Minibinder Changes Against 6-Carboxy-5,6,7,8-tetrahydropterin Synthase

The target is 6-carboxy-5,6,7,8-tetrahydropterin synthase from Alphaproteobacteria, an enzyme that acts on a pterin compound; the sequence shown may be only one domain of it. The binder is a minibinder of 93 residues. No binding has been measured here: every structure and every effect below is computed.

Target sequence: MRIVKSMNFDAAHFLDHDPNARPYARLHGHSFVLEVTIEGDPHSETGWVVDFGDVDEALGELHNILDHRLLNEIEGLERPTLENICQWVGQKLKGRFPGLAQVRVSRPSNGESCIYDL

Starting binder sequence: GRWTREELIAALMALFEEYLEAEGDPERVREIRRRMAAVLDESRDDFEEFFREAEGGEARRFFVLFLILAANPDDPPNPDDFDSIRRIVDLLR

Folding the sequences together gives this model.
């Protein structure tokens, strides 16, 4: 059984590693969707895989770190590709949810997503 | 470039103040965000230069907040934006 919870955040970023970086790596903002998937068997007494309230609390903590920030200034996100954001989220959450199976980060306005399977 | 630092900062601050005044009026917020996007487009090279020169978290956050607001101006406004703008406007007055 898999359950899914998502949250949105807005942030700015750049991917400039070189003074001659391409124009598309220039500083700009995006809206993001973060989606986490947790897999497990429903508990016999509660009927749920995990309490969504615990997932909301964890996502709320990540929201406080990510939202309205320049991602490049966050420890571990100095190069904030979708791939790196996914891995950073996975590292933050893997010790809290043994059943964490997937992290997805999307830029919906660009039709772009990264999927990290754990 | 075409924009001095002082001219750009004044334009950004005026738009932030209009944004705060538009709380509760989503059509006006959308128009203000389109104007922010237009200002960013017109001032892109100057904006990026002044961002690179900015030191300290508050100066950089001022430019970051504008980039977030100028993005996708037709999307629904984020309610958290009002508190973020209010805080930075209060600090810079």
């Amino acid at each position: 059984m898999r359950i899914v919870k998502s949250m949105n955040f807005d942030a700015a970023h750049f991917l400039d590693h070189d003074p001659n970086a391409r124009p598309y790596a220039r500083l700009h903002g995006h809206s993001f969707v973060l989606e986490v998937t947790i897999e497990g068997d429903p508990h016999s007494e509660t009927g749920w895989v995990v309490d969504f309230g615990d997932v909301d609390e964890a996502l709320g903590e990540l929201h406080n770190i990510l939202d309205h920030r320049l991602l490049n200034e966050i420890e571990g996100l100095e190069r904030p590709t979708l791939e790196n954001i996914c891995q950073w989220v996975g590292q933050k959450l893997k010790g809290r949810f043994p059943g964490l199976a997937q992290v997805r980060v999307s830029r919906p306005s660009n039709g772009e997503s990264c999927i990290y399977d754990l | 470039g075409r924009w001095t630092r002082e001219e750009l900062i004044a334009a950004l601050m005026a738009l932030f103040e209009e944004y705060l005044e538009a709380e509760g009026d989503p059509e006006r917020v959308r128009e203000i965000r389109r104007r922010m996007a237009a200002v960013l487009d017109e001032s892109r090279d100057d904006f990026e230069e002044f961002f690179r020169e900015a030191e300290g978290g508050e100066a950089r956050r001022f430019f970051v907040l504008f980039l977030i607001l100028a993005a996708n101006p037709d999307d629904p406004p984020n309610p958290d934006d009002f508190d973020s703008i209010r805080r930075i406007v209060d600090l810079l007055r």

The site on the target mixes greasy and charged ground. Two strands supply N8 to A12 and H28 to S31. Loops supply R26 and L27, then D67, H68, R69 and L70. Helical residues E73, S109 and N110 complete it. R26 and R69 are positively charged, D10, D67 and E73 negatively charged, and A11, A12, L27 and L70 are greasy.

The starting binder meets this surface with helices 2, 3 and 4 and the loop after helix 3. Each mutant below is compared with the reference, meaning the best design so far, which at first is the starting binder. Most mutants carry two changes at once, so an effect belongs to the pair unless another mutant separates them.

1. Q: If V to Y at position 64 and D to Q at position 81 went into the binder, would the complex with the target be more or less stable?

A: About equally stable, by prediction, so the reference stays as it is. On the binder's helix 3, V64 rests against the target's R69 and L70, and Y64 does the same. On helix 4, D81 hydrogen-bonds to the target's H68 but sits near D10, which is also negative; Q81 keeps the bond without the charge. The even result may reflect how much of the old contact survives, though a few neighboring contacts also shift.

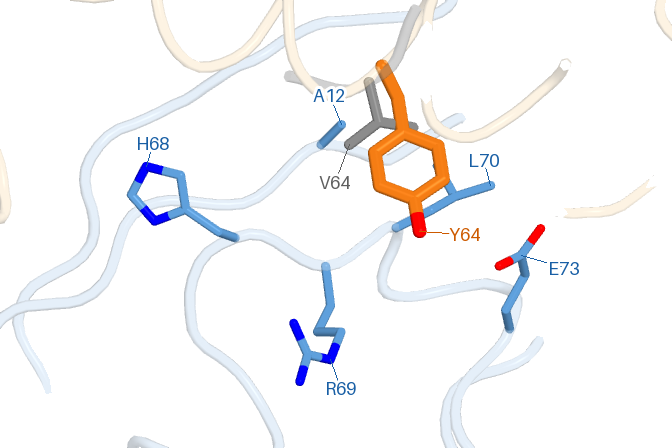
V to Y at position 64, shown with target residues A12, H68, R69, L70 and E73; the old side chain is gray, the new one orange and the target's residues blue. Dashes in these pictures mark polar contacts in a single prediction; a bond that most other predictions lack is treated as absent in the text.

2. Q: Is the effect of E to R at position 48 with I to L at position 68 on affinity positive, negative, or null?

A: Negative, the model predicts, and the reference stays. In the reference, E48 on helix 2 forms a salt bridge with the target's R26, and I68 on helix 3 nestles against D10, A11 and H68. The mutant's own placement is uncertain, so only the old contacts can guide us. R48 would bring a positive charge to a positive partner, a likely handicap. L68 is still greasy, and its share of the loss cannot be separated.

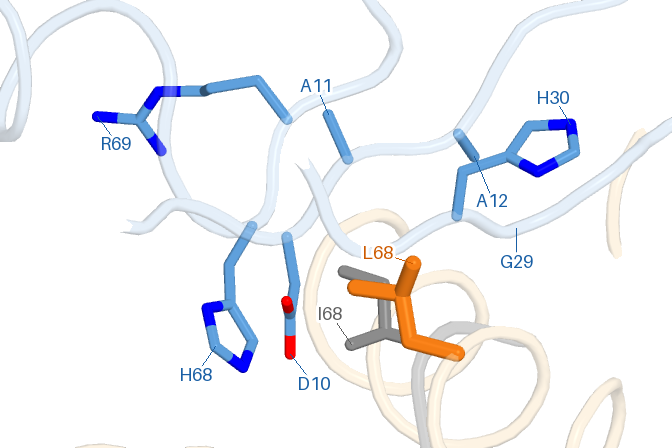
I to L at position 68, shown with target residues D10, A11, A12, G29, H30, H68 and R69.

3. Q: Is the mutant with I to H at position 68 and D to S at position 81 a stronger binder than the reference?

A: No, weaker by prediction; the reference is unchanged. I68 lies against the target's D10, A11 and H68, while D81 hydrogen-bonds to H68 and sits uncomfortably near D10. The model does not place either new side chain reliably. Histidine is more polar than isoleucine, so it probably suits the greasy part of this spot less well, but the pair does not show how much S81 contributes.

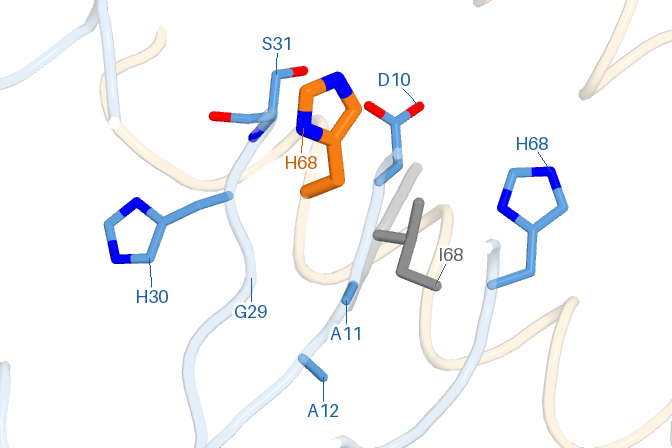
I to H at position 68, shown with target residues D10, A11, A12, G29, H30, S31 and H68.

4. Q: If E to Y at position 48 and N to L at position 72 went into the binder, would the complex with the target be more or less stable?

A: Less stable, and by a large margin in the prediction, so the reference stays. E48 holds the target's R26 through a salt bridge, and N72, in the loop after helix 3, hydrogen-bonds to S109. How the mutant would sit is unclear. Tyrosine has no negative charge to offer R26, and leucine's side chain cannot hydrogen-bond, so the likely cost is two polar links lost together.

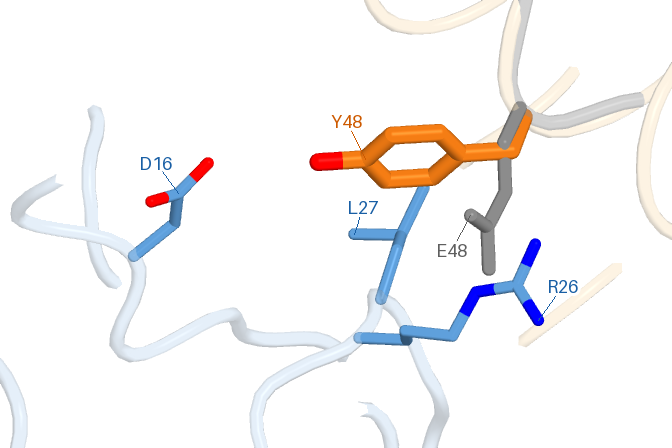
E to Y at position 48, with the mutant laid onto the earlier design's pose, shown with target residues D16, R26 and L27.

5. Q: Is the effect of I to M at position 68 with A to R at position 71 on affinity positive, negative, or null?

A: Negative, as modelled, and the reference holds. I68 fills a place beside the target's D10, A11 and H68, and A71, in the following loop, sits against G29. Neither replacement has a dependable position in the model. Methionine remains greasy, whereas arginine is far larger than alanine and charged, so crowding near G29 is a reasonable suspicion, not an isolated cause.

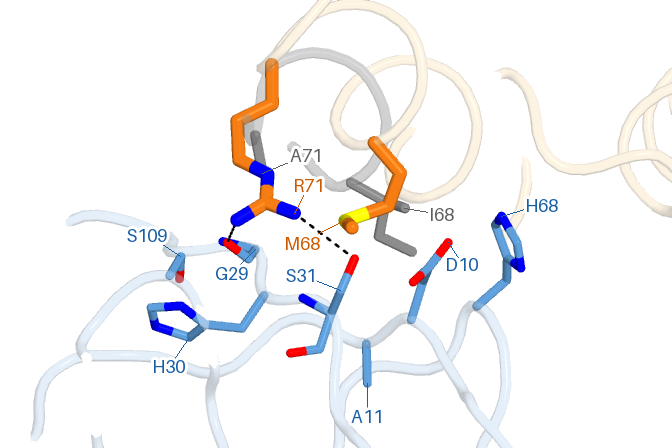
I to M at position 68 and A to R at position 71, shown with target residues D10, A11, G29, H30, S31, H68 and S109.

6. Q: Is the mutant with E to L at position 48 and F to M at position 51 a stronger binder than the reference?

A: No, weaker in the prediction, so the reference remains. Both positions are on helix 2. E48 pairs its charge with the target's R26, and F51 covers L27 and L70. The new arrangement is not resolved with confidence. Leucine cannot replace the salt bridge, and methionine has no aromatic ring; either loss could plausibly matter, and the pair does not rank them.

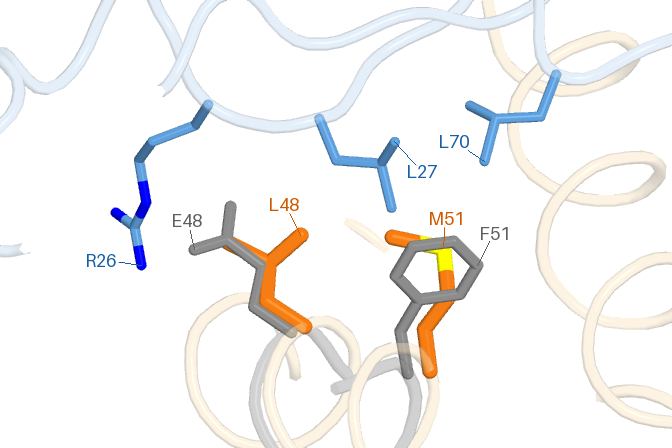
E to L at position 48 and F to M at position 51, with the mutant laid onto the earlier design's pose, shown with target residues R26, L27 and L70.

7. Q: If R to D at position 61 and L to R at position 65 went into the binder, would the complex with the target be more or less stable?

A: About equally stable, the model expects, and the reference is kept. On helix 3, R61 sits near the target's R69, a like charge, and L65 only grazes H68. In the mutant, D61 lightly touches H68 and R65 lies more fully against it. Swapping the charge at 61 removes a repulsion but yields no modelled salt bridge with R69, which may be why little is gained.

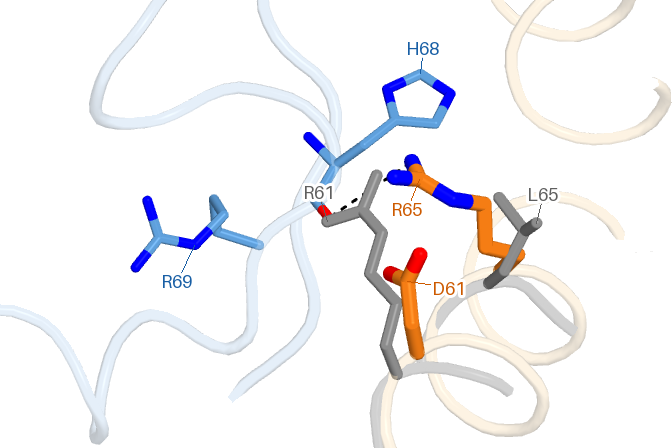
L to R at position 65 and R to D at position 61, shown with target residues H68 and R69.

8. Q: Is the effect of M to I at position 36 with D to S at position 80 on affinity positive, negative, or null?

A: Positive, by prediction, and this mutant becomes the reference. M36 on helix 2 has no lasting contact with the target, and neither does I36. D80 on helix 4 has none either, while S80 just brushes D67 and H68. These contacts are too slight to explain the gain. Removing a negative charge near the target's D67 may help, but that is only an inference.

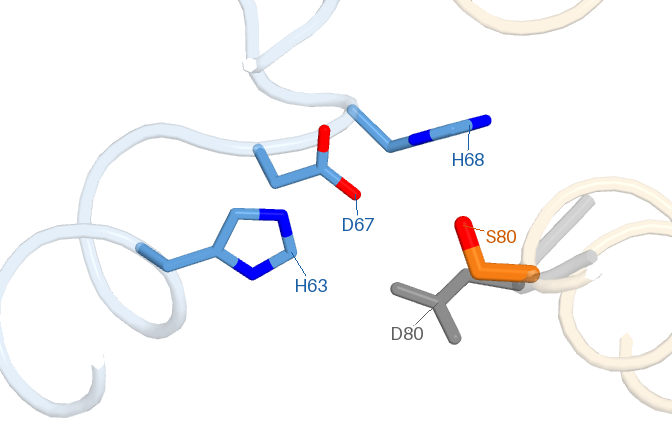
D to S at position 80, shown with target residues H63, D67 and H68.

9. Q: Is the mutant with V to I at position 64 and N to H at position 72 a stronger binder than the reference?

A: No, equivalent as far as the prediction can tell, so neither change is kept. V64 covers the target's R69 and L70; I64 covers both and reaches H68. N72 hydrogen-bonds to S109, whereas H72 only lies against it, and the binder's D75 takes up a hydrogen bond to S109 instead. Gains and losses may roughly cancel.

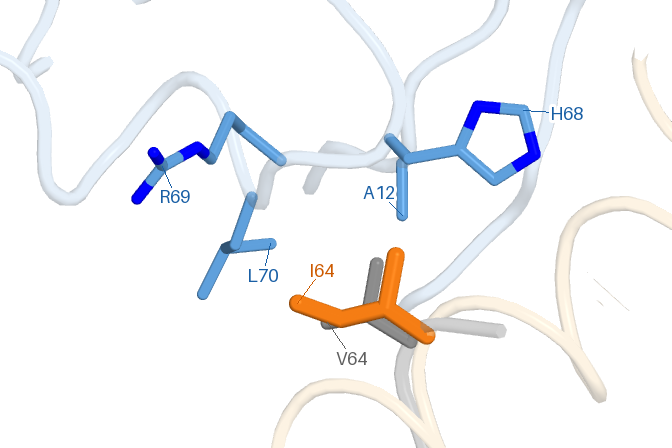
V to I at position 64, shown with target residues A12, H68, R69 and L70.

10. Q: If F to I at position 51 and I to H at position 68 went into the binder, would the complex with the target be more or less stable?

A: Much less stable, according to the model, and the reference stays. F51 shields the target's L27 and L70, and I68 rests on D10, A11 and H68. The mutant cannot be positioned with confidence. Isoleucine is smaller than phenylalanine and histidine is more polar than isoleucine, so the pair probably gives up greasy contact in two places.

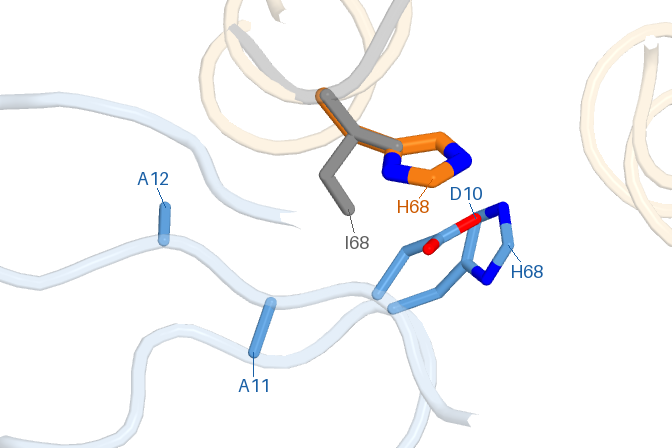
I to H at position 68, with the mutant laid onto the earlier design's pose, shown with target residues D10, A11, A12 and H68.

11. Q: Is the effect of R to K at position 52 with L to F at position 67 on affinity positive, negative, or null?

A: Strongly negative, in the prediction, so the reference is unchanged. R52 on helix 2 merely skims the target's H17, and K52 keeps its positive charge. L67 on helix 3 is more engaged, lying against A12, L27 and H28. The model gives no trustworthy position for F67. Phenylalanine is bulkier than leucine and may not fit there, though the two changes are not tested apart.

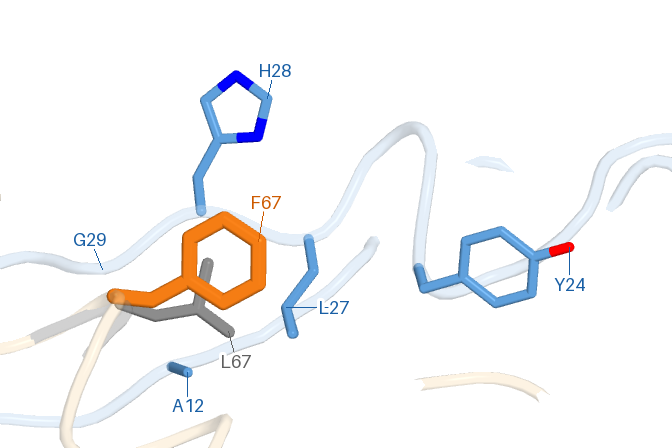
L to F at position 67, shown with target residues A12, Y24, L27, H28 and G29.

12. Q: Is the mutant with E to P at position 58 and D to S at position 81 a stronger binder than the reference?

A: Yes, stronger by prediction, and it becomes the reference. Position 58, in the loop before helix 3, has no steady target contact before or after. D81 hydrogen-bonds to the target's H68 but sits near the like-charged D10; S81 gives up that bond and hydrogen-bonds to D10 instead. Relief of the repulsion may contribute. Nearby, S84 gains a hydrogen bond to D67, while R44 loses one to the backbone of L27. The contacts do not reveal what P58 adds.

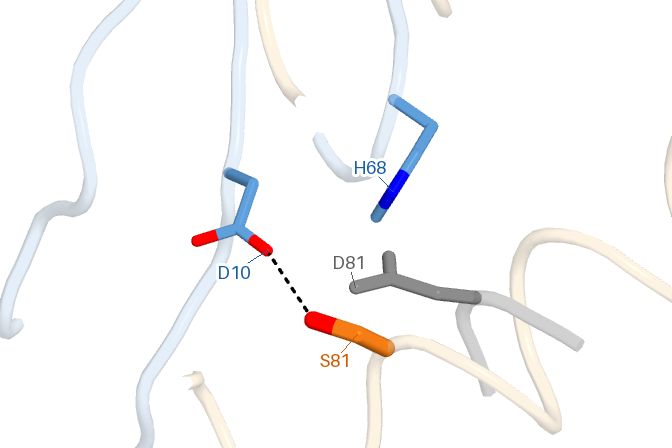
D to S at position 81, shown with target residues D10 and H68.

13. Q: If E to D at position 48 and R to F at position 61 went into the binder, would the complex with the target be more or less stable?

A: Less stable, the model predicts, and the reference stays. E48 both bridges to the target's R26 and lies against L27; D48 keeps the salt bridge but loses L27, plausibly because it is shorter. R61 sits near the like-charged R69, while F61 only grazes H68. The binder's S81 and S84 also lose their hydrogen bonds to D10 and D67, so the fault cannot be pinned on one change.

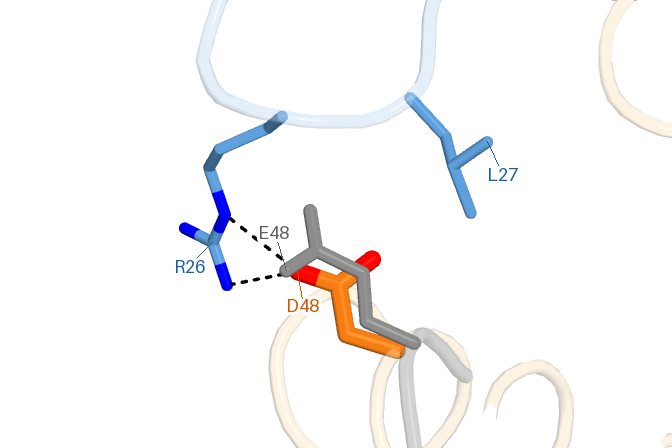
E to D at position 48, shown with target residues R26 and L27.

14. Q: Is the effect of R to Q at positions 44 and 61 on affinity positive, negative, or null?

A: Null, as predicted, so both arginines stay in the reference. On helix 2, R44 lies against the target's R26 despite their like charges; Q44 has no steady contact. On helix 3, R61 sits near R69, and Q61 hydrogen-bonds to the backbone of H68. Less repulsion may offset the lost contact. Hydrogen bonds from helix 4 and the loop before it to D10 and D67 also rearrange.

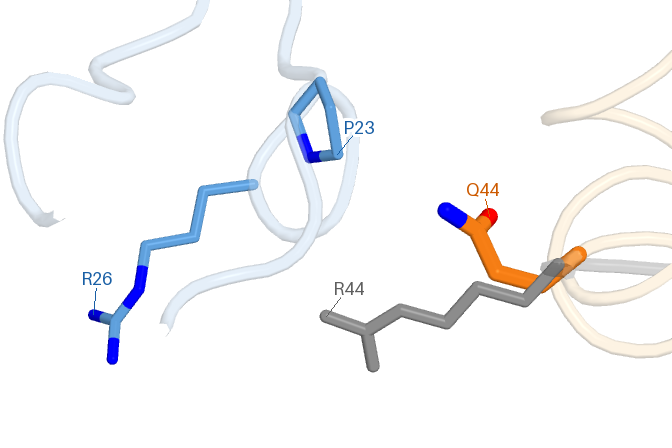
R to Q at position 44, shown with target residues P23 and R26.

15. Q: Is the mutant with V to I at position 64 and S to V at position 84 a stronger binder than the reference?

A: Yes, stronger in the prediction, and it becomes the reference. V64 now touches only the target's R69, while I64 covers R69 and L70. On helix 4, S84 hydrogen-bonds to D67 and rests on H68; V84 keeps only H68. The larger greasy side chain at 64 may help through L70. The same change is neutral in mutant 9 beside H72, so its partner or the changed background may matter.

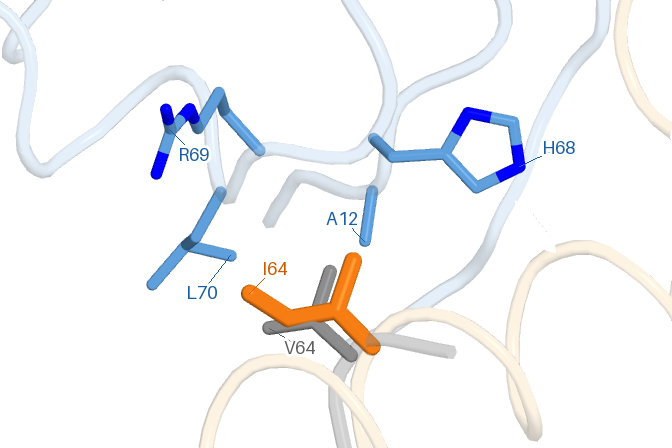
V to I at position 64, shown with target residues A12, H68, R69 and L70.

16. Q: If R to H at position 60 and I to A at position 85 went into the binder, would the complex with the target be more or less stable?

A: More stable, by prediction, and this mutant becomes the reference. On helix 3, R60 forms a salt bridge with the target's E73; H60 hydrogen-bonds to E73 and lies against it. On helix 4, I85 barely reaches H68, and A85 does not. The binder's N78 also gains contact with N8, and D75 takes over a hydrogen bond to S109 from N72. These new contacts may outweigh the lost salt bridge, but the pair leaves credit undivided.

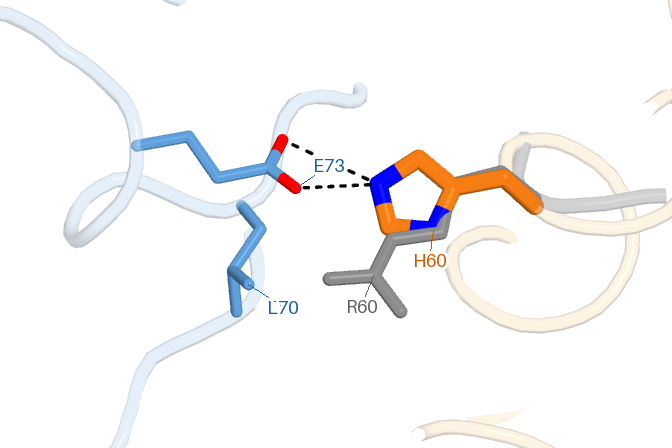
R to H at position 60, shown with target residues L70 and E73.

The overall best is this last reference, predicted to be far better than the starting binder. It carries M36I, E58P, R60H, V64I, D80S, D81S, S84V and I85A.

Final binder sequence: GRWTREELIAALMALFEEYLEAEGDPERVREIRRRIAAVLDESRDDFEEFFREAEGGPAHRFFILFLILAANPDDPPNPSSFDVARRIVDLLR

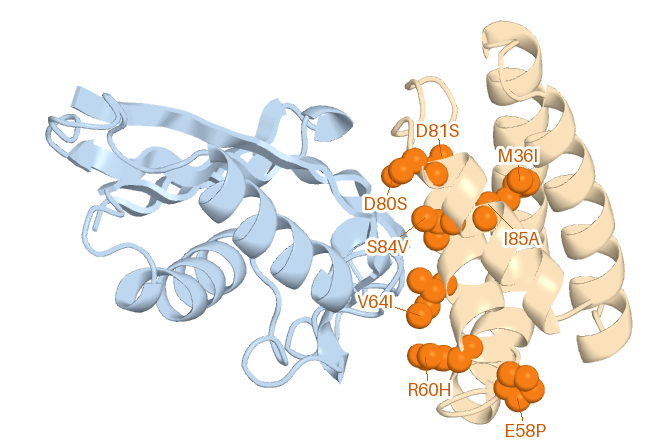
The whole final complex, with the target pale blue, the binder pale orange and the side chains that differ from the start as orange spheres.

What this target wants from a binder

The predictions favor a greasy center framed by well-matched polar contacts. Binder positions 51, 67 and 68 carry that center, against the target's L27, L70, A12, A11 and H68. They seem to want F, L and I: each replacement tried there comes in a weaker mutant, although always with a second change. Position 64 is more forgiving. V, I and Y all serve, and I belongs to the best design.

Facing the target's R26, position 48 appears to want glutamate. R, Y, L and even D all appear in weaker mutants, again never alone. D45 makes a salt bridge with R26 too, but is never varied. Near E73, position 60 can be arginine or histidine, with histidine in the best design.

Next to G29, a small residue such as A71 looks safer than a large charged one. At 72, asparagine or histidine can face S109, while leucine appears in a much weaker mutant. Near D10 and D67, the predictions lean toward uncharged serine at 81 and 80, although S81 also appears in one weaker mutant. Positions 44 and 61 tolerate glutamine together.

The things to avoid, then, are a positive charge facing R26, needless negative charge near D10 and D67, and polar or oversized side chains in the greasy center. All of this is modelled advice, and testing the paired changes one at a time would sharpen it.